# Substitutions in a nanobody designed against a Thoeris anti-defense 2-like protein

The target is a Thoeris anti-defense 2-like domain-containing protein.

Target sequence: MNIQEATKLAVEKGLCITRTGDELYKFMRIKPTDTPDCCIVFPSPEYERIAGKKISPGKRWNPKAEDLLADDWIVIGLET

Starting nanobody, numbered sequentially along the chain: QVQLQESGGGLVQAGGSLRLSCAASGSLSDLDIVGWYRQAPGKQREFVAISHKTLLEYAGSVKGRFTISRDNAKNTVYLQMNSLEPEDTAVYYCNVLRDFERYWGQGTQVTVSA

The predicted pose of the binder on its target:
Amino acid sequence: MNIQEATKLAVEKGLCITRTGDELYKFMRIKPTDTPDCCIVFPSPEYERIAGKKISPGKRWNPKAEDLLADDWIVIGLET
Amino acid sequence: QVQLQESGGGLVQAGGSLRLSCAASGSLSDLDIVGWYRQAPGKQREFVAISHKTLLEYAGSVKGRFTISRDNAKNTVYLQMNSLEPEDTAVYYCNVLRDFERYWGQGTQVTVSA
């Protein structure tokens, strides 16, 4: 799905989004928020498992144009 | 901030080898995810290799021929490329993911002649 569709569903369900077609997104999960922290970037479970420790979230996700145009966005934890 | 500078590119005949280096400003740590990507003319940038601690991943087209490594003491990332093919011709980019920010080098040209 595109970023607009993924963000809308993620906000509705309180979930994160990521991309499936970029290997770096294996390490990042984006939570869309309307708070002053904007979109928050969380480490994936795989990132923390291999690091062997907790990794602090990043505030104010910095997308590139390619991220905004991508159509490989998914919502993490969506049952259906 | 991370500044990256690639070197070691050049012209090589098919079947040859090259070793790319990527010098990073500042200290690399085990939390940094380091990688190599490449872009051939008229194509989108594609994944080549990623390293994070013990995790090593390679694109299927280079698996068994390319080896990513790094030396945190020297703040350097390496790509050893063996059994090069004309299809490996591209600009190779070093990448670091730190604090969820993507940092790229300027690239080094690798040309593999038949």

All structures and changes in binding described here are computational predictions rather than laboratory measurements.

## Step 1: L31G

With L31G in CDR1, the nanobody falls far behind the starting design in the prediction. Binder L31 rests against target K53 and makes a backbone hydrogen bond to target Y47. The variant cannot be placed reliably on the target, possibly because glycine removes side-chain packing and loosens the loop. The starting design remains the parent sequence.

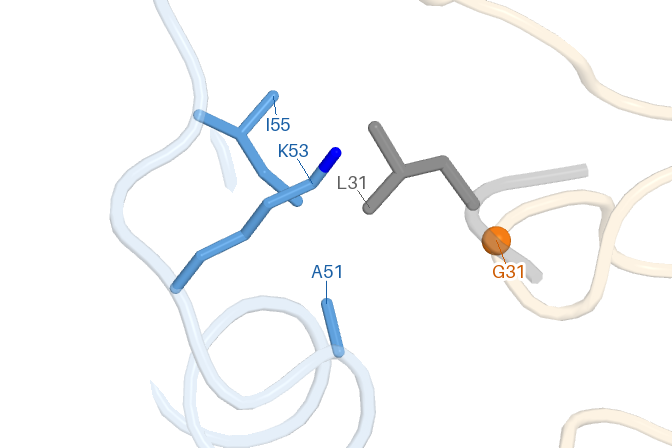
L31G is shown with the old side chain in gray, the new residue in orange, and target A51, K53 and I55 in blue. In every panel, a dashed line is a polar contact in that particular model; some don't hold up in repeat predictions, and the text doesn't count them.

## Step 2: L55V+F100I

L55V+F100I underperforms in silico and is not kept. In the parent sequence, L55 of CDR2 touches target F27 and I50, while F100 of CDR3 sits among target M28, V41, F42, P43, Y47, P57 and G58. The variant has no dependable modelled orientation. Isoleucine may fill this largely hydrophobic pocket less well than a ring, although L55V could also contribute.

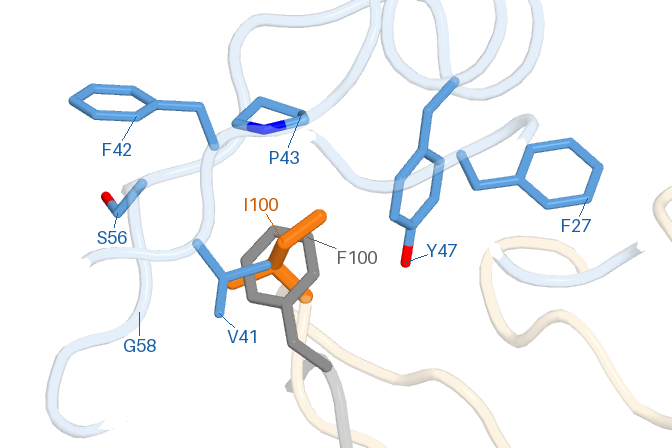
F100I is shown with target F27, V41, F42, P43 and Y47.

## Step 3: L55Y+N95Y

L55Y+N95Y is predicted to be harmless but offers no clear gain, so the parent sequence stays. Binder Y55 retains the packing against target F27 and I50 and adds a hydrogen bond to target K26. In CDR3, Y95 leans on target L24, which asparagine only grazes. Added contacts evidently do not guarantee a better prediction.

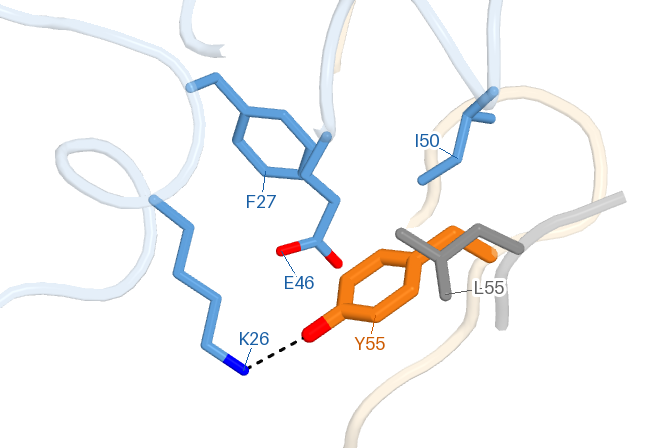
L55Y is shown beside target K26, F27, E46 and I50.

## Step 4: H52V

The modelled interface improves with H52V, and this variant becomes the parent sequence. The histidine, in CDR2, contacts target Y47, I50 and A51, whereas valine lies against target F27 and I50. Binder L31 also shifts its packing from target K53 to A51. A compact, nonpolar side chain probably suits this hydrophobic patch of helical residues better than the polar imidazole does.

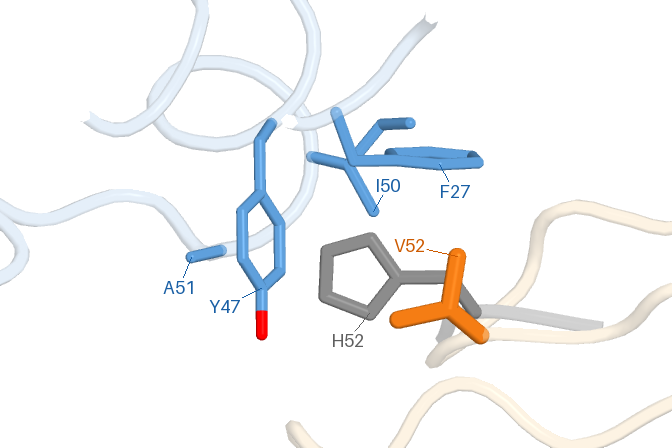
H52V is shown with target F27, Y47, I50 and A51.

## Step 5: L55R+E57F+F100N

Computed binding drops sharply with L55R+E57F+F100N, which is discarded. Binder R55 brings a positive charge near target R49, and binder F57 forfeits the salt bridge to target K26. Binder N100 hydrogen-bonds to the backbone of target S56, but of the ring's extensive packing it retains only the contact with target V41. Any of these changes could contribute to the decline.

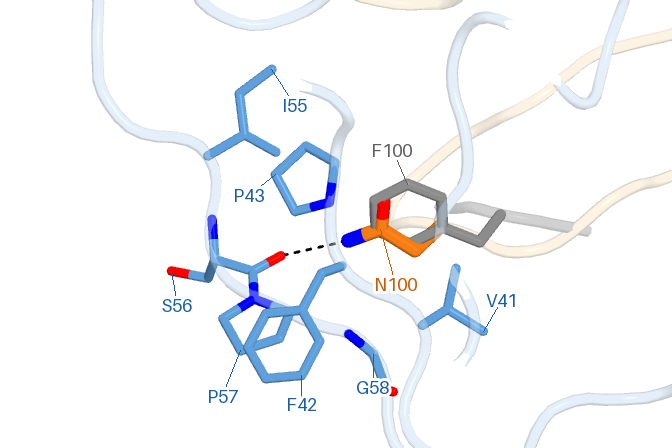
F100N is shown with target V41, F42, P43 and S56.

## Step 6: L55F+E57D+R102K

L55F+E57D+R102K comes out about level with the parent sequence in the prediction and is not adopted. Binder F55 still meets target F27 and I50, and binder D57 preserves the salt bridge to target K26. In CDR3, K102 keeps arginine's bridges to target E66 and D67 and adds one to D22, but approaches the positively charged target R19. Each position retains its general chemistry, which may explain the neutral result.

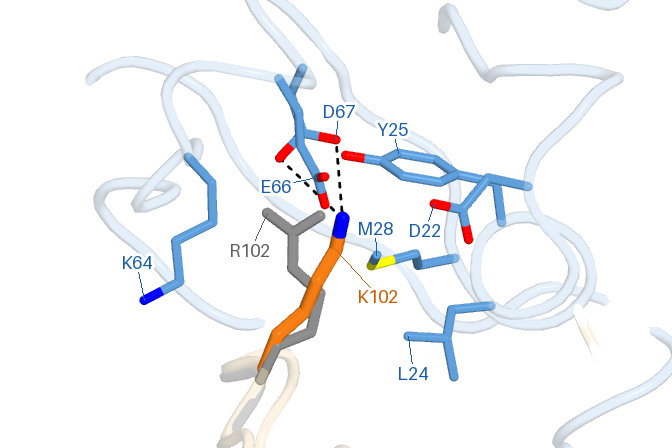
R102K is shown with target D22, L24, K64, E66 and D67.

## Step 7: L55A

L55A leaves computed binding essentially unchanged, and the parent sequence is retained. Alanine still touches target I50 but no longer reaches target F27, while the binder's own I50 gains contact with target E23 and F27. A large side chain thus seems dispensable at position 55, perhaps because a neighbor can compensate.

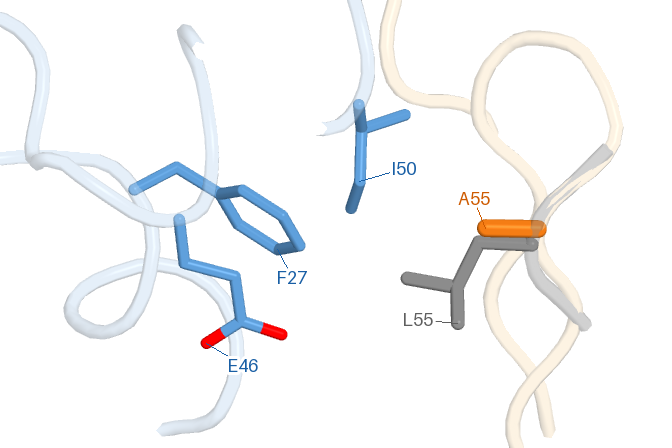
L55A is shown beside target F27, E46 and I50.

## Step 8: K53L+F100S

K53L+F100S is predicted to be very harmful and is dropped. In the parent sequence, binder K53 in CDR2 lies over target I50 and A51, and binder F100 fills the hydrophobic pocket. No trustworthy arrangement emerges for the variant. A pocket left mostly empty by the small, polar serine is a plausible cause, though the two substitutions are not separated.

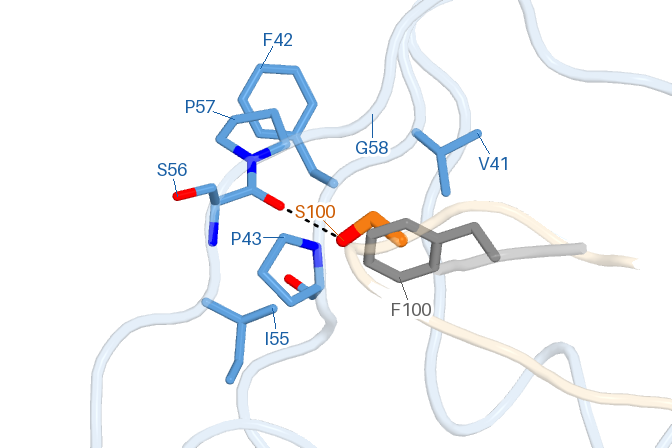
F100S is shown with target V41, F42, P43, I55 and P57.

## Step 9: I33Y+F100M

With I33Y+F100M the modelled interface deteriorates, so neither substitution is kept. In CDR1, Y33 stays on target F27 but exchanges target Y47 for L24. Binder M100 reaches most of the pocket, missing target G58, and binder E101 loses its hydrogen bond and packing with target N62. These losses may outweigh new hydrogen bonds from binder Y37 to target D22 and the L24 backbone.

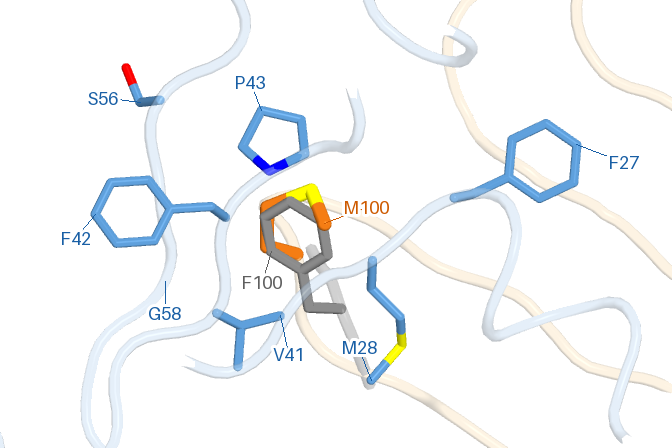
F100M is shown with target M28, V41, F42, P43 and G58.

## Step 10: L55H+F100W

L55H+F100W outperforms the parent sequence in silico and replaces it. Binder W100 packs against target M28, V41, F42, P43, Y47 and G58, giving up I55 and P57 but gaining a hydrogen bond to the target S56 backbone. Binder H55 keeps only the contact with target I50. Elsewhere, binder I33 reaches target L24, binder V52 reaches target Y47, and binder Y37 hydrogen-bonds to target D22. The indole, which combines a broad aromatic face with a hydrogen-bond donor, plausibly suits the pocket, but its effect is not isolated from that of L55H.

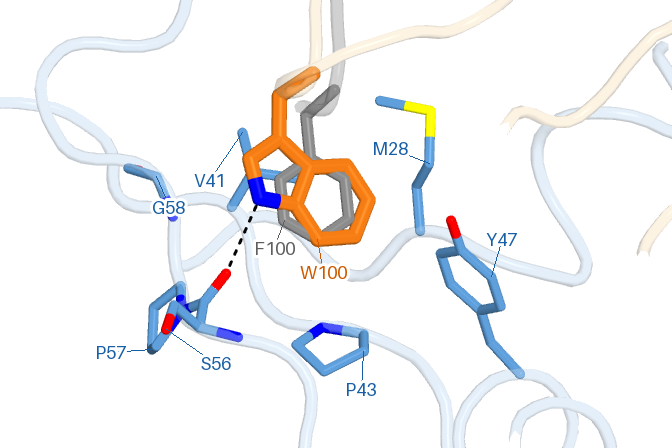
F100W is shown with target M28, V41, P43, Y47 and S56.

## Step 11: I50D+K53R+R102K

I50D+K53R+R102K comes out far behind in the prediction and is set aside. Binder I50, in CDR2, contacts target E23, L24 and F27; aspartate keeps only F27 and forms a salt bridge with target K26. Binder R53 loses target I50 and nears the like-charged target K53, while binder K102 adds bridges to target E66 and D67 but lies close to target R19. Lost hydrophobic packing and charge repulsion may cost more than the new ion pairs return.

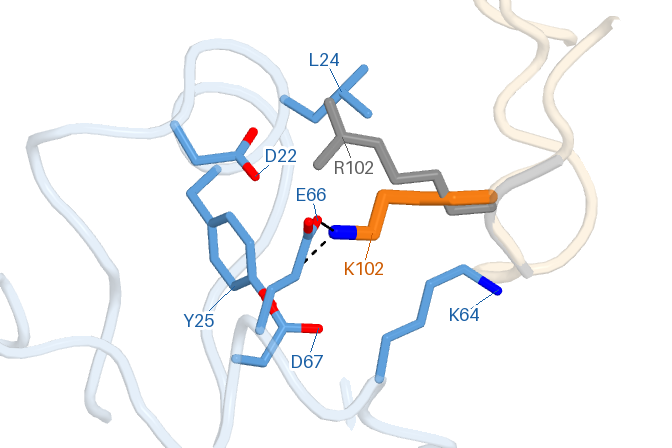
R102K is shown beside target D22, L24, E66 and D67.

## Step 12: N95G

N95G sends computed binding steeply down, and the parent sequence stands. Binder N95 only brushes target L24, and glycine makes no consistent contact, so direct interactions hardly explain so large an effect. Glycine may instead destabilize the base of CDR3. Consistent with a wider disturbance, binder Y37 loses its hydrogen bond to target D22 and binder V52 parts from target Y47.

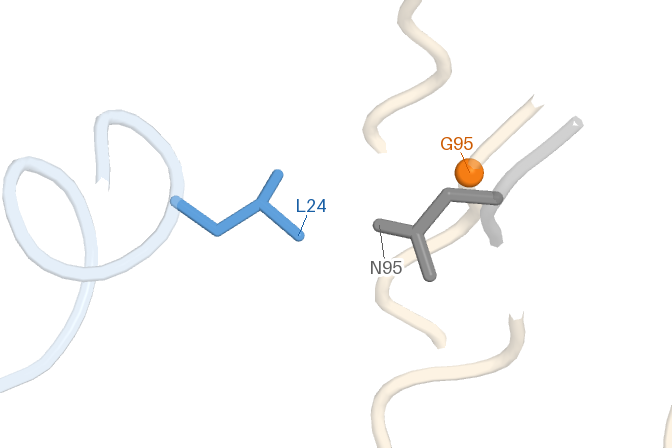
N95G is shown with target L24.

## Step 13: L97I+E101Q

The CDR3 pair L97I+E101Q underperforms severely in silico and is not carried forward. Binder Q101 keeps glutamate's hydrogen bond and packing with target N62, while binder I97 holds target L24 but loses M28. Binder W100 also trades target F42 for F27, and binder I33 leaves target L24. Branching nearer the backbone at position 97 might reshape the loop, but these modest shifts do not clearly account for the size of the decline.

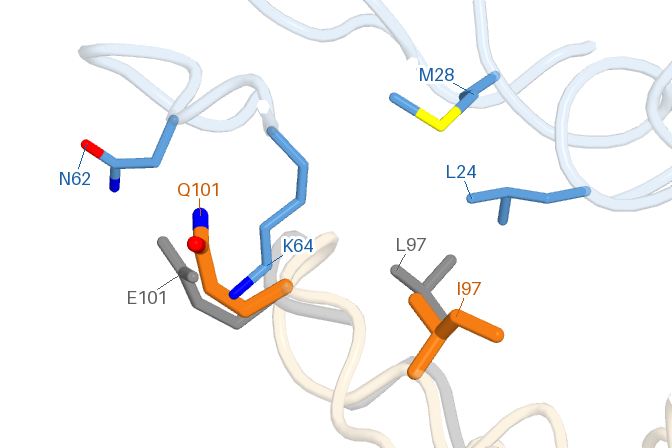
L97I+E101Q is shown with target L24, M28, N62 and K64.

## Step 14: V52W+H55I+W100F

The modelled interface deteriorates greatly with V52W+H55I+W100F, which is rejected. In the parent sequence, binder V52 nestles among target F27, Y47 and I50, binder H55 touches target I50, and binder W100 occupies the pocket. The variant's placement is too uncertain to assign contacts. Because earlier parent sequences carry F100 and position 55 accepts varied residues, crowding by W52 is a reasonable but unproven explanation.

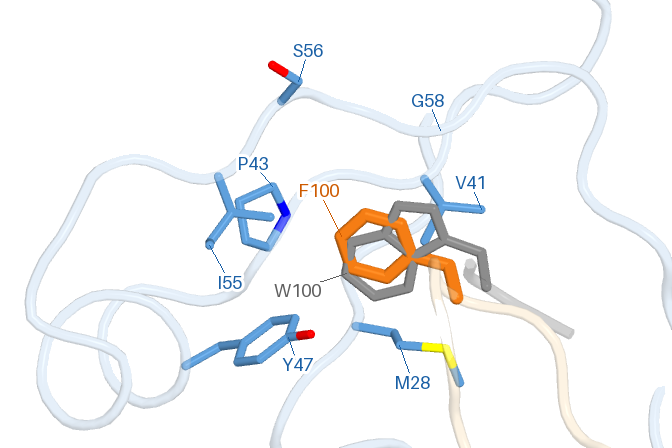
W100F is shown with target M28, V41, P43, Y47 and S56.

## Step 15: K53M

K53M is predicted to be neutral, leaving the parent sequence in place. Methionine stays against target I50 but loses lysine's packing with target A51 and the hydrogen bond to its backbone. Neither that bond nor the positive charge appears essential at binder position 53.

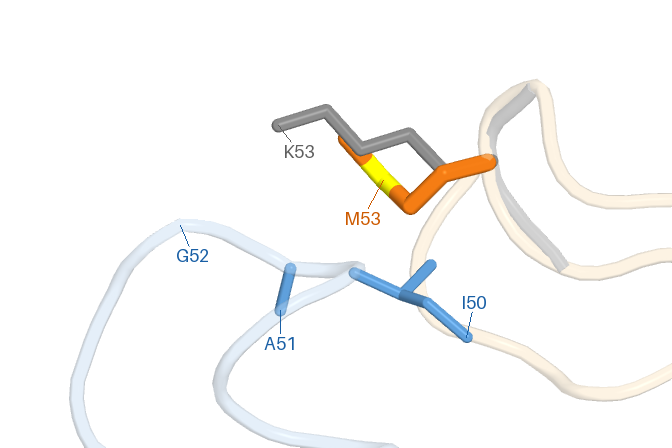
K53M is shown beside target I50, A51 and G52.

## Step 16: L31V

Computed binding holds steady with L31V, which is not adopted. Valine reproduces leucine's backbone hydrogen bond to target Y47 and its packing against target A51 and K53. The shorter side chain apparently suffices where glycine, in step 1, does not.

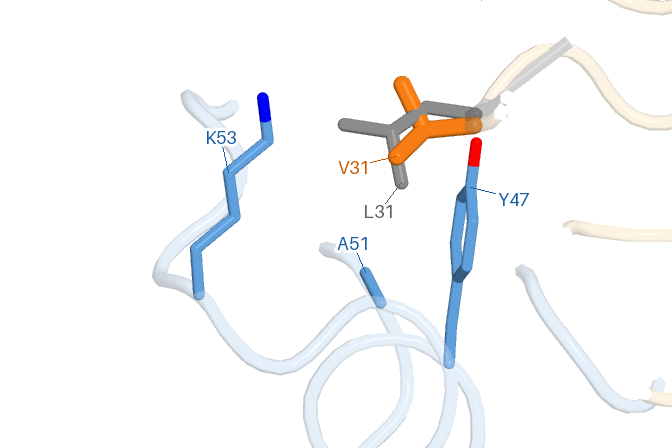
L31V is shown with target Y47, A51 and K53.

## Step 17: L31D+K53Y+N95Q

L31D+K53Y+N95Q comes out ahead in the prediction and becomes the parent sequence. Binder D31 exchanges leucine's packing and backbone hydrogen bond for a salt bridge with target K53. Binder Y53 covers target I50 and A51 without lysine's hydrogen bond, and binder Q95, like asparagine, only skims target L24. Framework W104 gains a hydrogen bond to target E66. Adding an acid and removing a base near target K53 may improve the charge match, although no single substitution can be credited.

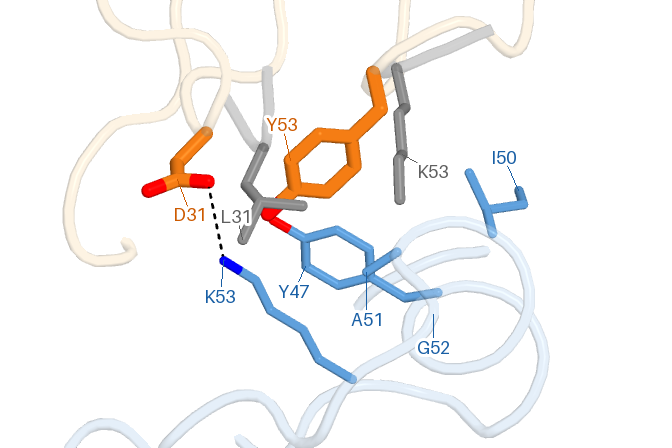
L31D+K53Y is shown with target Y47, I50, A51, G52 and K53.

## Step 18: D31Y+L97Y+R102K

D31Y+L97Y+R102K is predicted to be strongly harmful and is discarded. Binder Y31 regains the backbone hydrogen bond to target Y47 but loses the salt bridge to target K53. Binder Y97 extends from target L24 to M28, which binder W100 no longer touches, and binder K102 adds contacts with target K64, E66 and D67. As R102K is part of a neutral variant in step 6, the lost ion pair or crowding beside W100 seems the likelier cause.

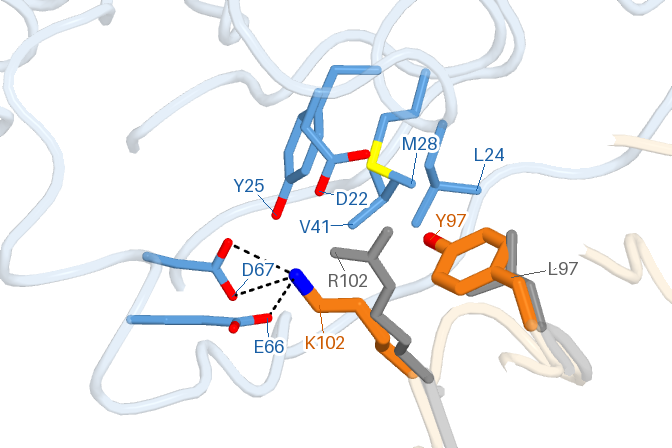
L97Y+R102K is shown with target D22, L24, M28, E66 and D67.

## Step 19: D31S+I33S

D31S+I33S underperforms by a wide margin in silico, so the parent sequence is retained. Binder S31 lacks the salt bridge to target K53, and binder S33 gives up isoleucine's packing against target L24, F27 and Y47. Both serines make only glancing contact with target Y47, suggesting that CDR1 loses its electrostatic and hydrophobic holds together.

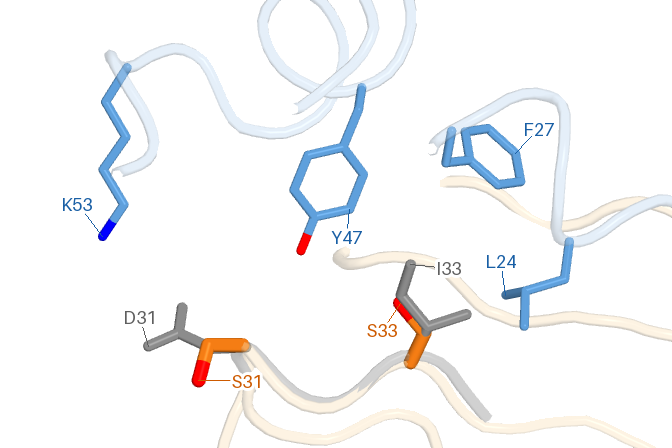
D31S+I33S is shown with target L24, F27, Y47 and K53.

## The final design and what the predictions favor

The best design overall is that of step 17. It carries L31D+H52V+K53Y+L55H+N95Q+F100W, far outperforms the starting nanobody in silico, and has a confidently predicted interface.

Final sequence: QVQLQESGGGLVQAGGSLRLSCAASGSLSDDDIVGWYRQAPGKQREFVAISVYTHLEYAGSVKGRFTISRDNAKNTVYLQMNSLEPEDTAVYYCQVLRDWERYWGQGTQVTVSA

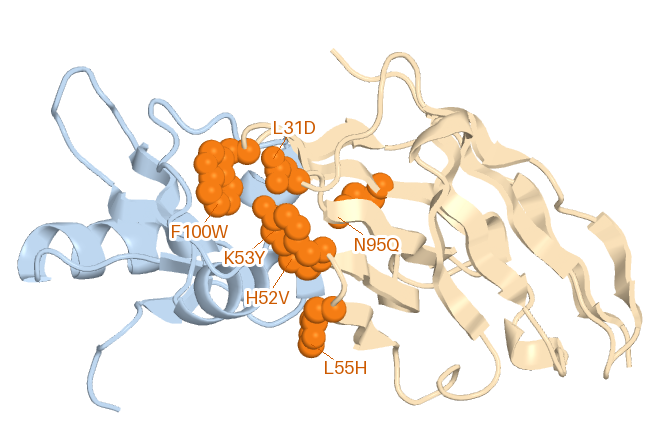
The final complex is shown with the target in pale blue, the binder in pale orange, and side chains that differ from the start as orange spheres.

The predictions favor a large aromatic residue at binder position 100, in the pocket lined by target M28, V41, F42, P43 and Y47; tryptophan also bonds to the target S56 backbone. Beside it, the surface formed by target L24, F27, Y47 and I50 is well served by aliphatic side chains of moderate size, namely binder I33, I50, V52 and L97. H52V is the only gain traced to a single substitution.

Around this hydrophobic center, the favored design matches charges: binder D31 pairs with target K53, binder E57 with target K26, binder R102 with target D22, and framework R45 with target E66. Binder Y37, E101 and W104 hydrogen-bond to target D22, N62 and E66, respectively. Binder positions 53 and 55 tolerate varied uncharged residues.

The predictions disfavor glycine at binder position 31 or 95. On the less direct evidence of combined substitutions, they also disfavor nonaromatic residues at 100, small polar or charged residues at 33 and 50, great bulk at 52, replacement of L97, and arginine at 53 or 55 near the target's positive charges. Extra salt bridges and hydrogen bonds do not rescue predicted binding in the variants that disrupt the hydrophobic center.